# Substitutions in a minibinder against the NADH dehydrogenase 24 kDa subunit

The target was the NADH dehydrogenase (ubiquinone) 24 kDa subunit from Lachnoclostridium, or possibly one domain of it.

Target sequence: MLINICIGSACHLKGSYNVITEIQQLMEEDSYGSQIELKSVFCLGHCQSGVSVQIDDEPTIYSVTKESVKDFYYNTVIPKLKGEL

Starting binder sequence: SEEEVEKIAEEIIRLTEDEDIKEFARFLVSLYRRAKLSNIKKFAIDALKLLLEKAKKEAEAAANQ

In silico complex, binder last:
Amino acid sequence: MLINICIGSACHLKGSYNVITEIQQLMEEDSYGSQIELKSVFCLGHCQSGVSVQIDDEPTIYSVTKESVKDFYYNTVIPKLKGEL
Amino acid sequence: SEEEVEKIAEEIIRLTEDEDIKEFARFLVSLYRRAKLSNIKKFAIDALKLLLEKAKKEAEAAANQ
């Protein structure tokens, strides 16, 4: 599974460091973490309040914050990886 | 390698005047060092390489003006 994380100028706010760090920690605690590939991209076209994230080539652009990244991981990423979504 | 990520970050810091970019480069080196999974280490070095290419293109564009 590929997770594209936007690192454009709007996504360089302190929130993006916290999101990337939290994703790293969740992946290292979780047994599925080694099956996730993280990639950096410039601009996903949705530079808003959170960090813009895309899963694989799906059209949905997620806005992830420090407060929502754990829910995103366990409610969206892991279920999709397991084929439950 | 750790030597490679440090060299890439040093070049970015030398090329850019943007303090936010410098801080992000340092963050990526830190992420590389503390990461336990090879896929996360790969993310950090690939992000640094992408950032270096951006910094080089901007420096080249400025020099040609």

All structures and binding changes described here were predicted computationally, not observed in experiments.

## Aspartate 20 to histidine, phenylalanine 43 to tyrosine

In this binder, these two substitutions were predicted to boost binding. On the binder's second helix, Asp20 had only grazed target Tyr17, whereas His20 made a backbone hydrogen bond with it. On the third helix, Tyr43 kept the old ring's packing against target Ile20, Leu38, Lys39 and Ser40, and added a hydrogen bond to Ser40. Their contributions could not be separated here, and both entered the parent sequence.

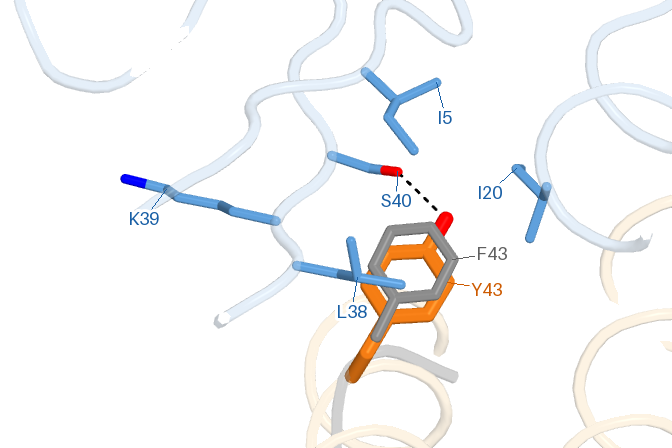
Phenylalanine 43 to tyrosine, with the old side chain gray, the new one orange, and target residues including Ile20, Leu38 and Ser40 blue. Each close-up shows one of several predicted models, with close polar atoms joined by dashes; some don't hold up in repeat predictions, and the text doesn't count them.

## Arginine 34 to methionine, lysine 36 to glutamate, tyrosine 43 to serine, leucine 51 to phenylalanine

The modelled interface after these substitutions was plausibly far less stable, and they were dropped. The binder could not be placed reliably. Losing its Tyr43 ring, losing Arg34's hydrogen bond to target Gln24, or bringing a negative charge near target Glu28 could each have hurt.

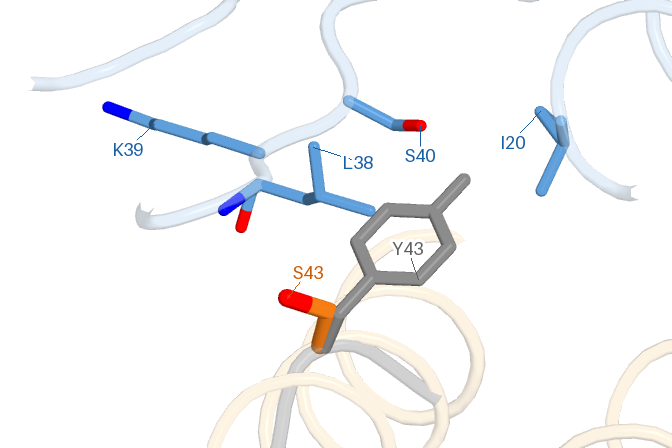
Tyrosine 43 to serine, overlaid on the parent's pose beside target Ile20, Leu38, Lys39 and Ser40.

## Phenylalanine 24 to methionine

In the phenylalanine 24 to methionine variant, the binder's predicted hold on the target was stronger. Methionine kept the contacts with target Ile7 and Tyr17, including the backbone hydrogen bond, and traded Ile20 for Leu13. A flexible hydrophobic chain may have fitted this patch better than a rigid ring. Met24 was carried forward.

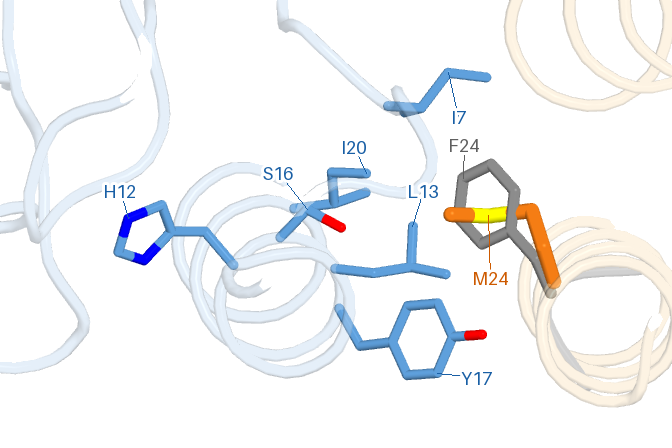
Phenylalanine 24 to methionine, among target Ile7, Leu13, Tyr17 and Ile20.

## Asparagine 39 to valine, leucine 51 to serine

This pair sharply reduced predicted binding and was not kept. No dependable binding arrangement emerged. In the parent sequence, Asn39 hydrogen-bonded to the target backbone at Gly33 and Ile36, which a valine side chain cannot do. Binder Leu51 lay against target Phe42, a contact poorly suited to small, polar serine. Either loss could have mattered.

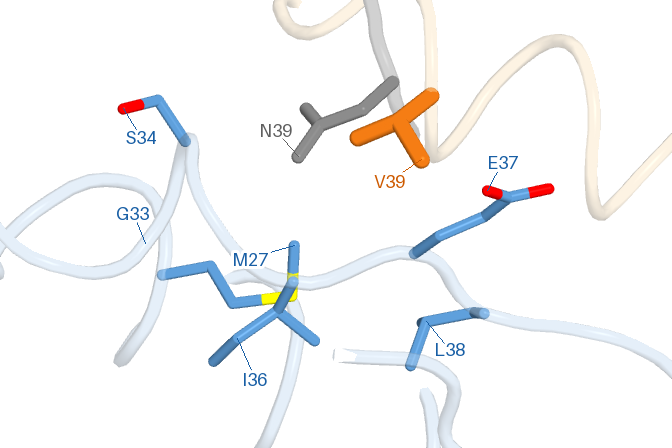
Asparagine 39 to valine, near target Met27, Gly33 and Ile36.

## Methionine 24 to tyrosine, alanine 35 to lysine, lysine 36 to tyrosine, isoleucine 40 to alanine

After these changes, the computed interface was plausibly much less stable, so the parent sequence stayed. Binder Tyr24 gained a hydrogen bond to target Ser40, but Ala40 lost isoleucine's reach to target Met27 and Glu28, and binder Tyr36 scarcely met Glu28. Binder Arg34 also lost its bond to target Thr21. These losses may have outweighed the new contacts.

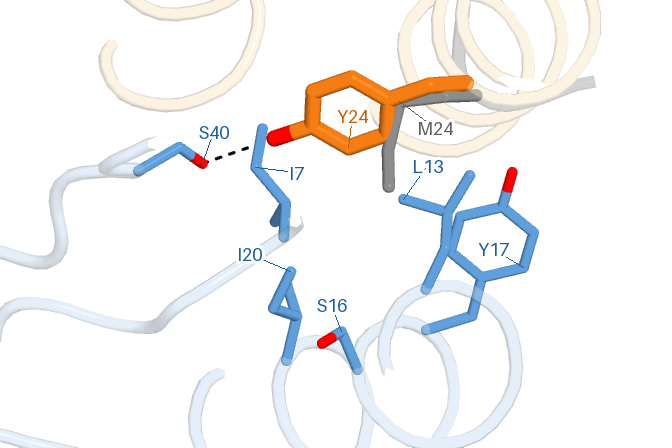
Methionine 24 to tyrosine, with target Ile7, Leu13, Tyr17 and Ser40.

## Alanine 35 to histidine

With alanine 35 to histidine, the binder's predicted hold was far weaker, and alanine was retained. This loop residue had only brushed target Glu28, while histidine hydrogen-bonded to it and also lay against Gln24. However, binder Arg34 lost its bond to target Thr21, and binder Lys36 stopped packing against Glu28. The larger side chain may have displaced its neighbours.

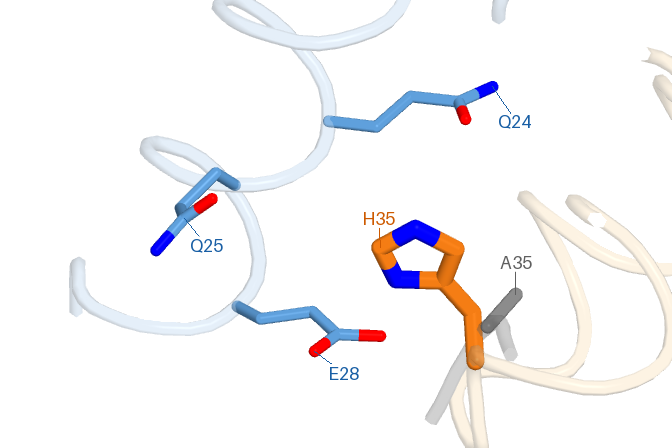
Alanine 35 to histidine, beside target Gln24, Gln25 and Glu28.

## Alanine 35 to asparagine, lysine 36 to arginine

Together, these loop substitutions were predicted to reduce binding greatly, and neither was kept. Binder Asn35 hydrogen-bonded to target Gln24, but Arg36 largely let go of target Glu28. The binder also lost the Arg34 bond to target Thr21 and the Ile40 contact with target Glu28, again suggesting a disturbed loop.

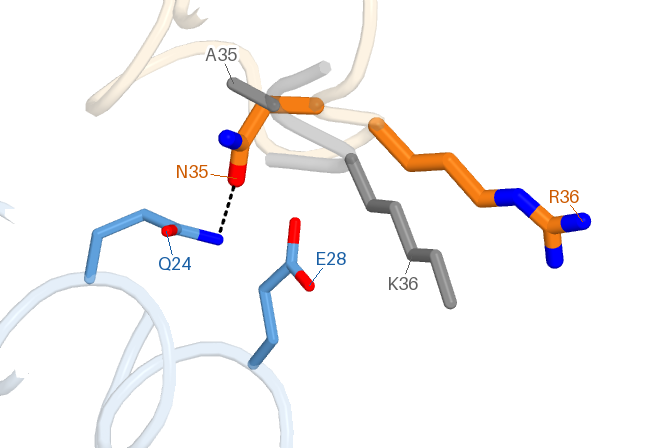
Alanine 35 to asparagine and lysine 36 to arginine, with target Gln24 and Glu28.

## Leucine 28 to phenylalanine, lysine 42 to arginine

The modelled interface with this pair was plausibly more stable. Neither original residue had touched the target consistently. Binder Phe28 now reached target Ile7 and Ile20, while Arg42 just grazed target Glu37. Covering hydrophobic surface with the larger ring seemed the likelier explanation, although no variant isolated it. Both joined the parent sequence.

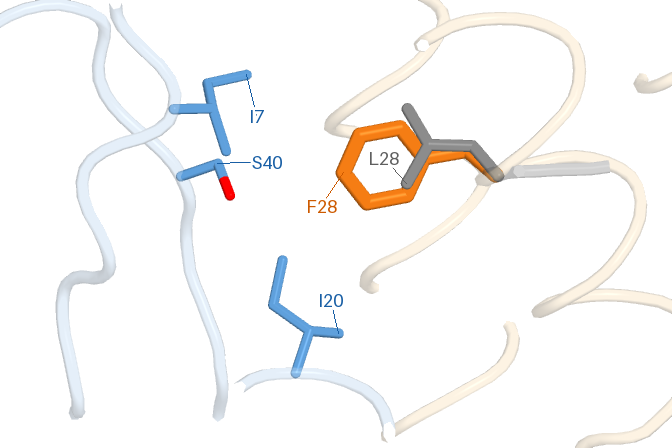
Leucine 28 to phenylalanine, with target Ile7, Ile20 and Ser40.

## Phenylalanine 27 to threonine, isoleucine 40 to valine

In this variant, the binder's computed hold was much weaker, and the pair was discarded. Binder Thr27 still met target Tyr17 but lost Ile20, and binder Val40 retained only target Gln24. Binder Met24 also came away from Tyr17, suggesting that the Phe27 ring might have supported nearby packing.

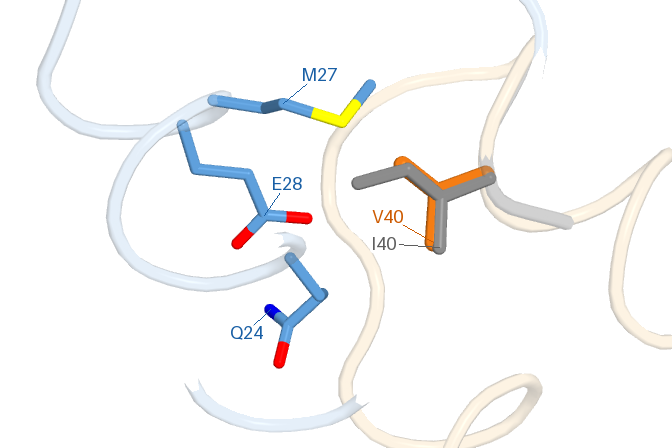
Isoleucine 40 to valine, beside target Gln24, Met27 and Glu28.

## Leucine 37 to alanine, tyrosine 43 to glutamate

These substitutions greatly reduced predicted binding and were left behind. Binder Ala37 stayed with target Glu28 but lost leucine's contact with Met27. Binder Glu43 hydrogen-bonded to the backbone of target Leu38, yet gave up Ile20, Lys39 and Ser40 and sat close to target Glu37. Lost packing and repulsion between like charges probably contributed.

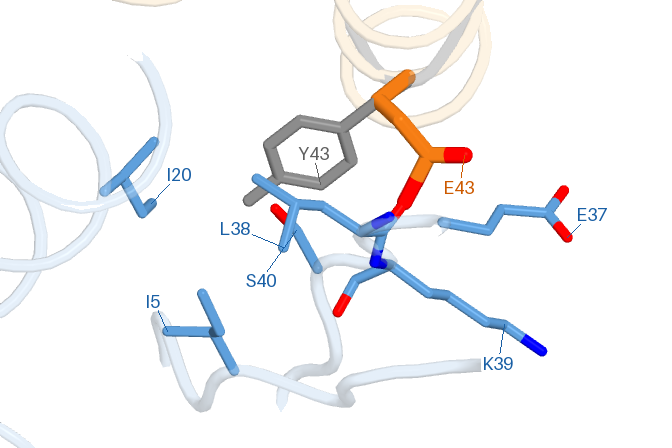
Tyrosine 43 to glutamate, near target Ile20, Glu37, Leu38 and Ser40.

## Leucine 31 to lysine, leucine 37 to alanine, tyrosine 43 to arginine, leucine 51 to methionine

The predicted interface after this set was plausibly far less stable, leaving the parent sequence unchanged. The binder's placement was too uncertain to read contacts from. Charged chains had replaced its Leu31, which rested on target Gln24, and its Tyr43 ring, so poorer packing was one possible cause.

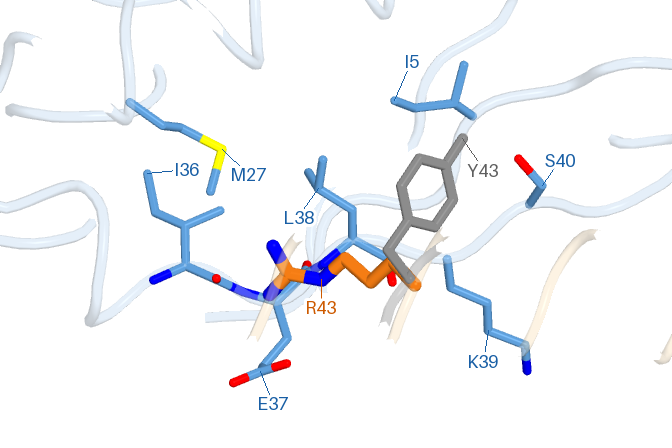
Tyrosine 43 to arginine, overlaid on the parent's pose near target Glu37, Leu38, Lys39 and Ser40.

## Alanine 35 to arginine

In the alanine 35 to arginine variant, the binder's hold was predicted to be far weaker, so alanine stayed. Arginine lay against target Gln24 and formed a salt bridge with Glu28. Meanwhile, binder Arg34 lost its hydrogen bond to Gln24, and binder Lys36 its packing against Glu28. Even a complementary charge apparently could not pay for crowding this loop.

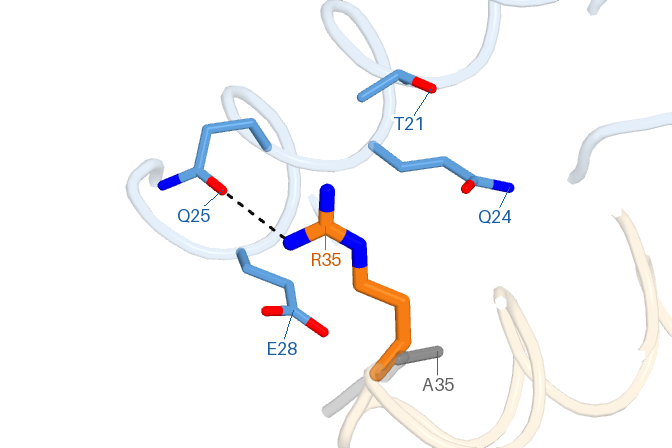
Alanine 35 to arginine, with target Thr21, Gln24, Gln25 and Glu28.

## Leucine 31 to isoleucine, lysine 36 to methionine, leucine 50 to methionine, leucine 51 to phenylalanine

In this binder, the combination reduced computed binding and was not adopted. The substituted positions kept their contacts, with Met50 adding target Ser40 and Phe51 adding target Ile7. The cost may have arisen elsewhere, as binder Phe28 lost target Ile20 and binder Arg34 lost its bond to target Gln24.

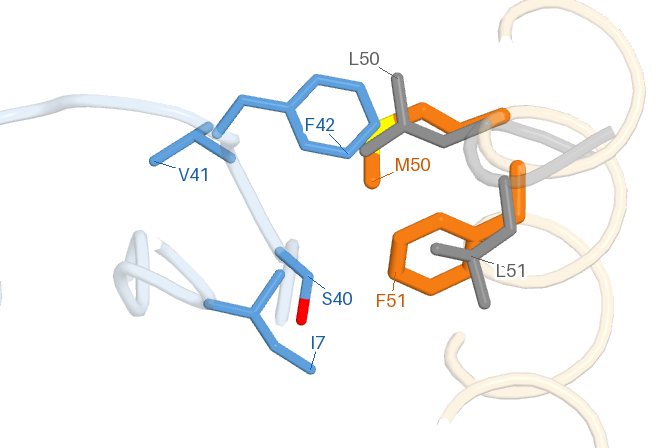
Leucine 50 to methionine and leucine 51 to phenylalanine, with target Ile7, Ser40, Val41 and Phe42.

## Tyrosine 43 to phenylalanine

The modelled interface after tyrosine 43 to phenylalanine was plausibly about as stable as before. The ring kept its packing partners without hydrogen-bonding to target Ser40, suggesting that it mattered more than the hydroxyl. The parent sequence retained tyrosine.

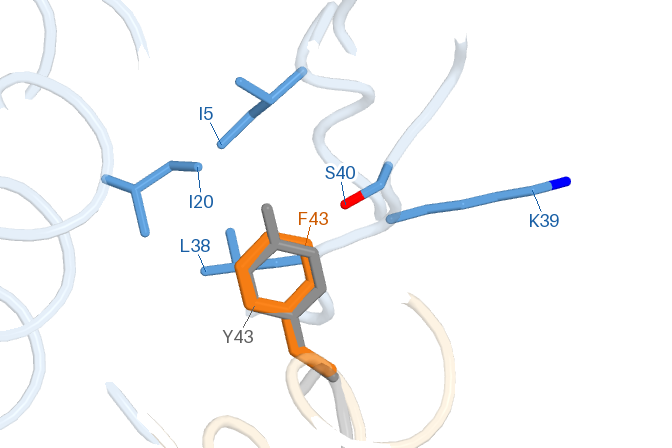
Tyrosine 43 to phenylalanine, beside target Ile20, Leu38, Lys39 and Ser40.

## Isoleucine 40 to valine

With isoleucine 40 to valine alone, the binder's predicted hold was essentially unchanged, and isoleucine stayed. The shorter chain lost target Glu28 but kept Gln24 and Met27. This pointed to phenylalanine 27 to threonine, alone or in combination with valine, as the source of that earlier pair's decline.

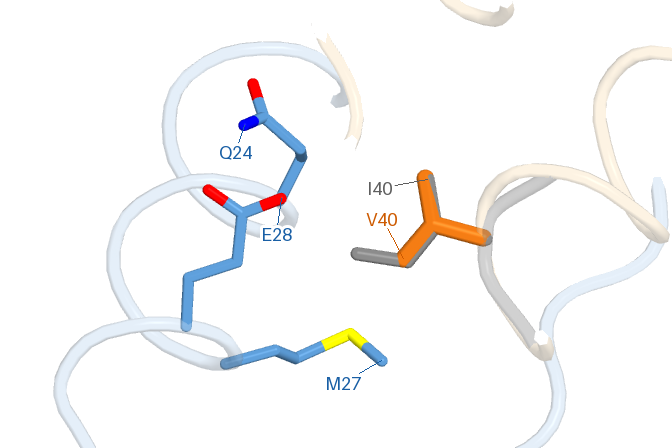
Isoleucine 40 to valine, with target Gln24, Met27 and Glu28.

## Lysine 7 to arginine, lysine 56 to arginine, glutamate 58 to aspartate, asparagine 64 to histidine

These substitutions boosted predicted binding, and all entered the parent sequence. None of these binder positions touched the target consistently before or after, so the contacts did not explain the gain.

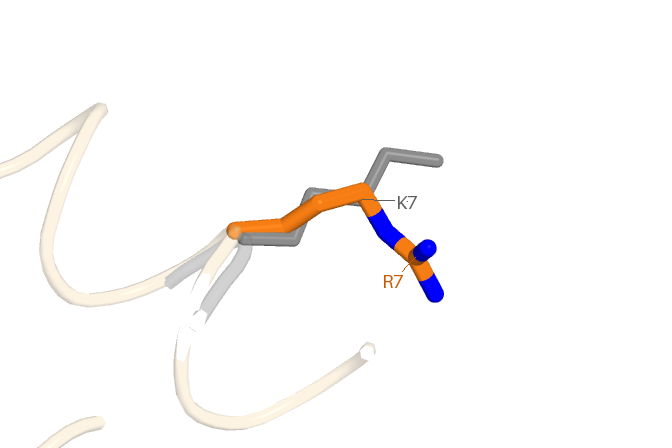
Lysine 7 to arginine, with no target residue close enough to show.

## Phenylalanine 27 to aspartate, phenylalanine 28 to tyrosine, arginine 34 to glutamate, leucine 37 to alanine

After these changes, the computed interface was plausibly much less stable, and none was kept. Binder Asp27 lost target Ile20, while binder Tyr28 traded target Ile7 for a hydrogen bond to Ser40. Binder Glu34 made neither of arginine's bonds to target Thr21 and Gln24. Binder Ala37 and Met24 lost target Met27 and Tyr17, respectively. The harm may have been spread across several sites.

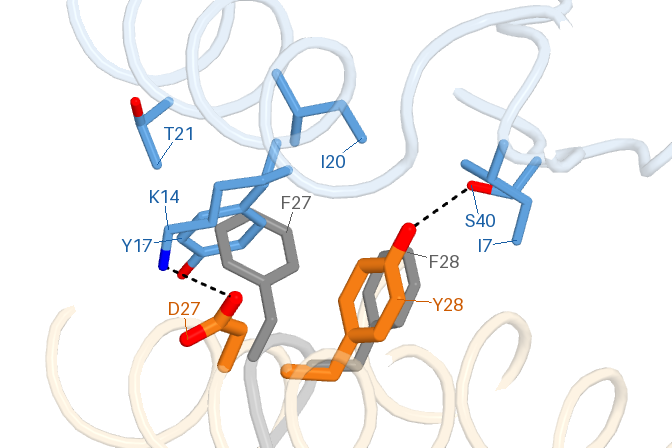
Phenylalanine 28 to tyrosine and phenylalanine 27 to aspartate, near target Ile7, Tyr17, Ile20 and Ser40.

## Alanine 47 to serine

In the alanine 47 to serine variant, the binder's predicted hold was about the same, and serine was not carried forward. It added a hydrogen bond to target Ser40 where alanine had made no lasting contact. That bond may merely have replaced one to water.

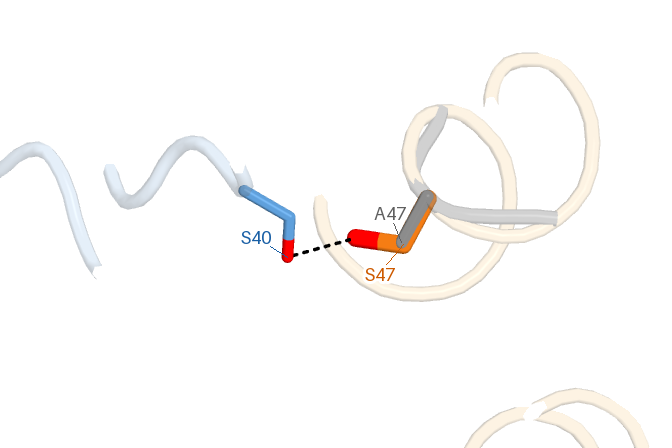
Alanine 47 to serine, beside target Ser40.

## The resulting sequence

The best design overall was the parent sequence established by the substitutions at positions 7, 56, 58 and 64, which also carried His20, Met24, Phe28, Arg42 and Tyr43. Its predicted binding was far better than the starting binder's, and its interface was modelled with confidence.

Final binder sequence: SEEEVERIAEEIIRLTEDEHIKEMARFFVSLYRRAKLSNIKRYAIDALKLLLEKARKDAEAAAHQ

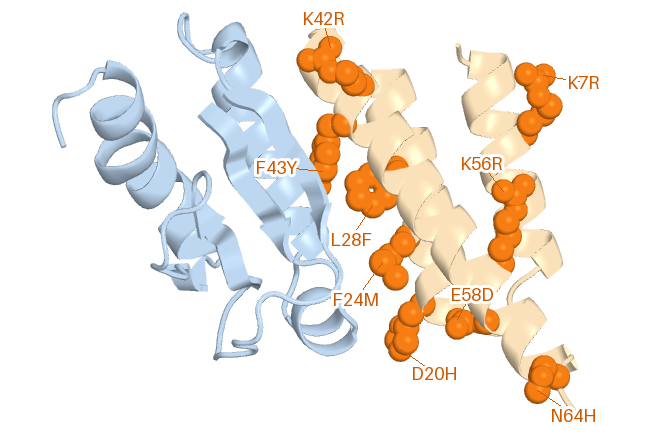
The final complex, with the target pale blue, the binder pale orange, and side chains that differ from the start as orange spheres.

## What this target wants from a binder

The predictions favored hydrophobic cover for target Ile7, Tyr17 and Ile20, supplied by a flexible Met24 and aromatic Phe27 and Phe28 on the binder. They also favored a ring at binder position 43, either tyrosine or phenylalanine, against the target strand from Leu38 to Ser40. Binder Leu37 and Ile40 covered target Met27, with valine tolerated at 40, while binder Leu50, Leu51 and Lys54 lay against target Phe42.

The favored polar contacts joined binder Arg34 to target Thr21 and Gln24, binder Lys36 to target Glu28 through a backbone hydrogen bond, and binder Asn39 to the target backbone. None of these binder residues was changed alone, so their individual importance remained an inference.

The predictions favored keeping alanine at binder position 35 and avoiding larger side chains there. They also went against every variant that replaced the ring at 27 or 43 with a small polar or charged residue. An extra hydrogen bond or salt bridge was no guarantee of better predicted binding, especially when neighbouring contacts were lost.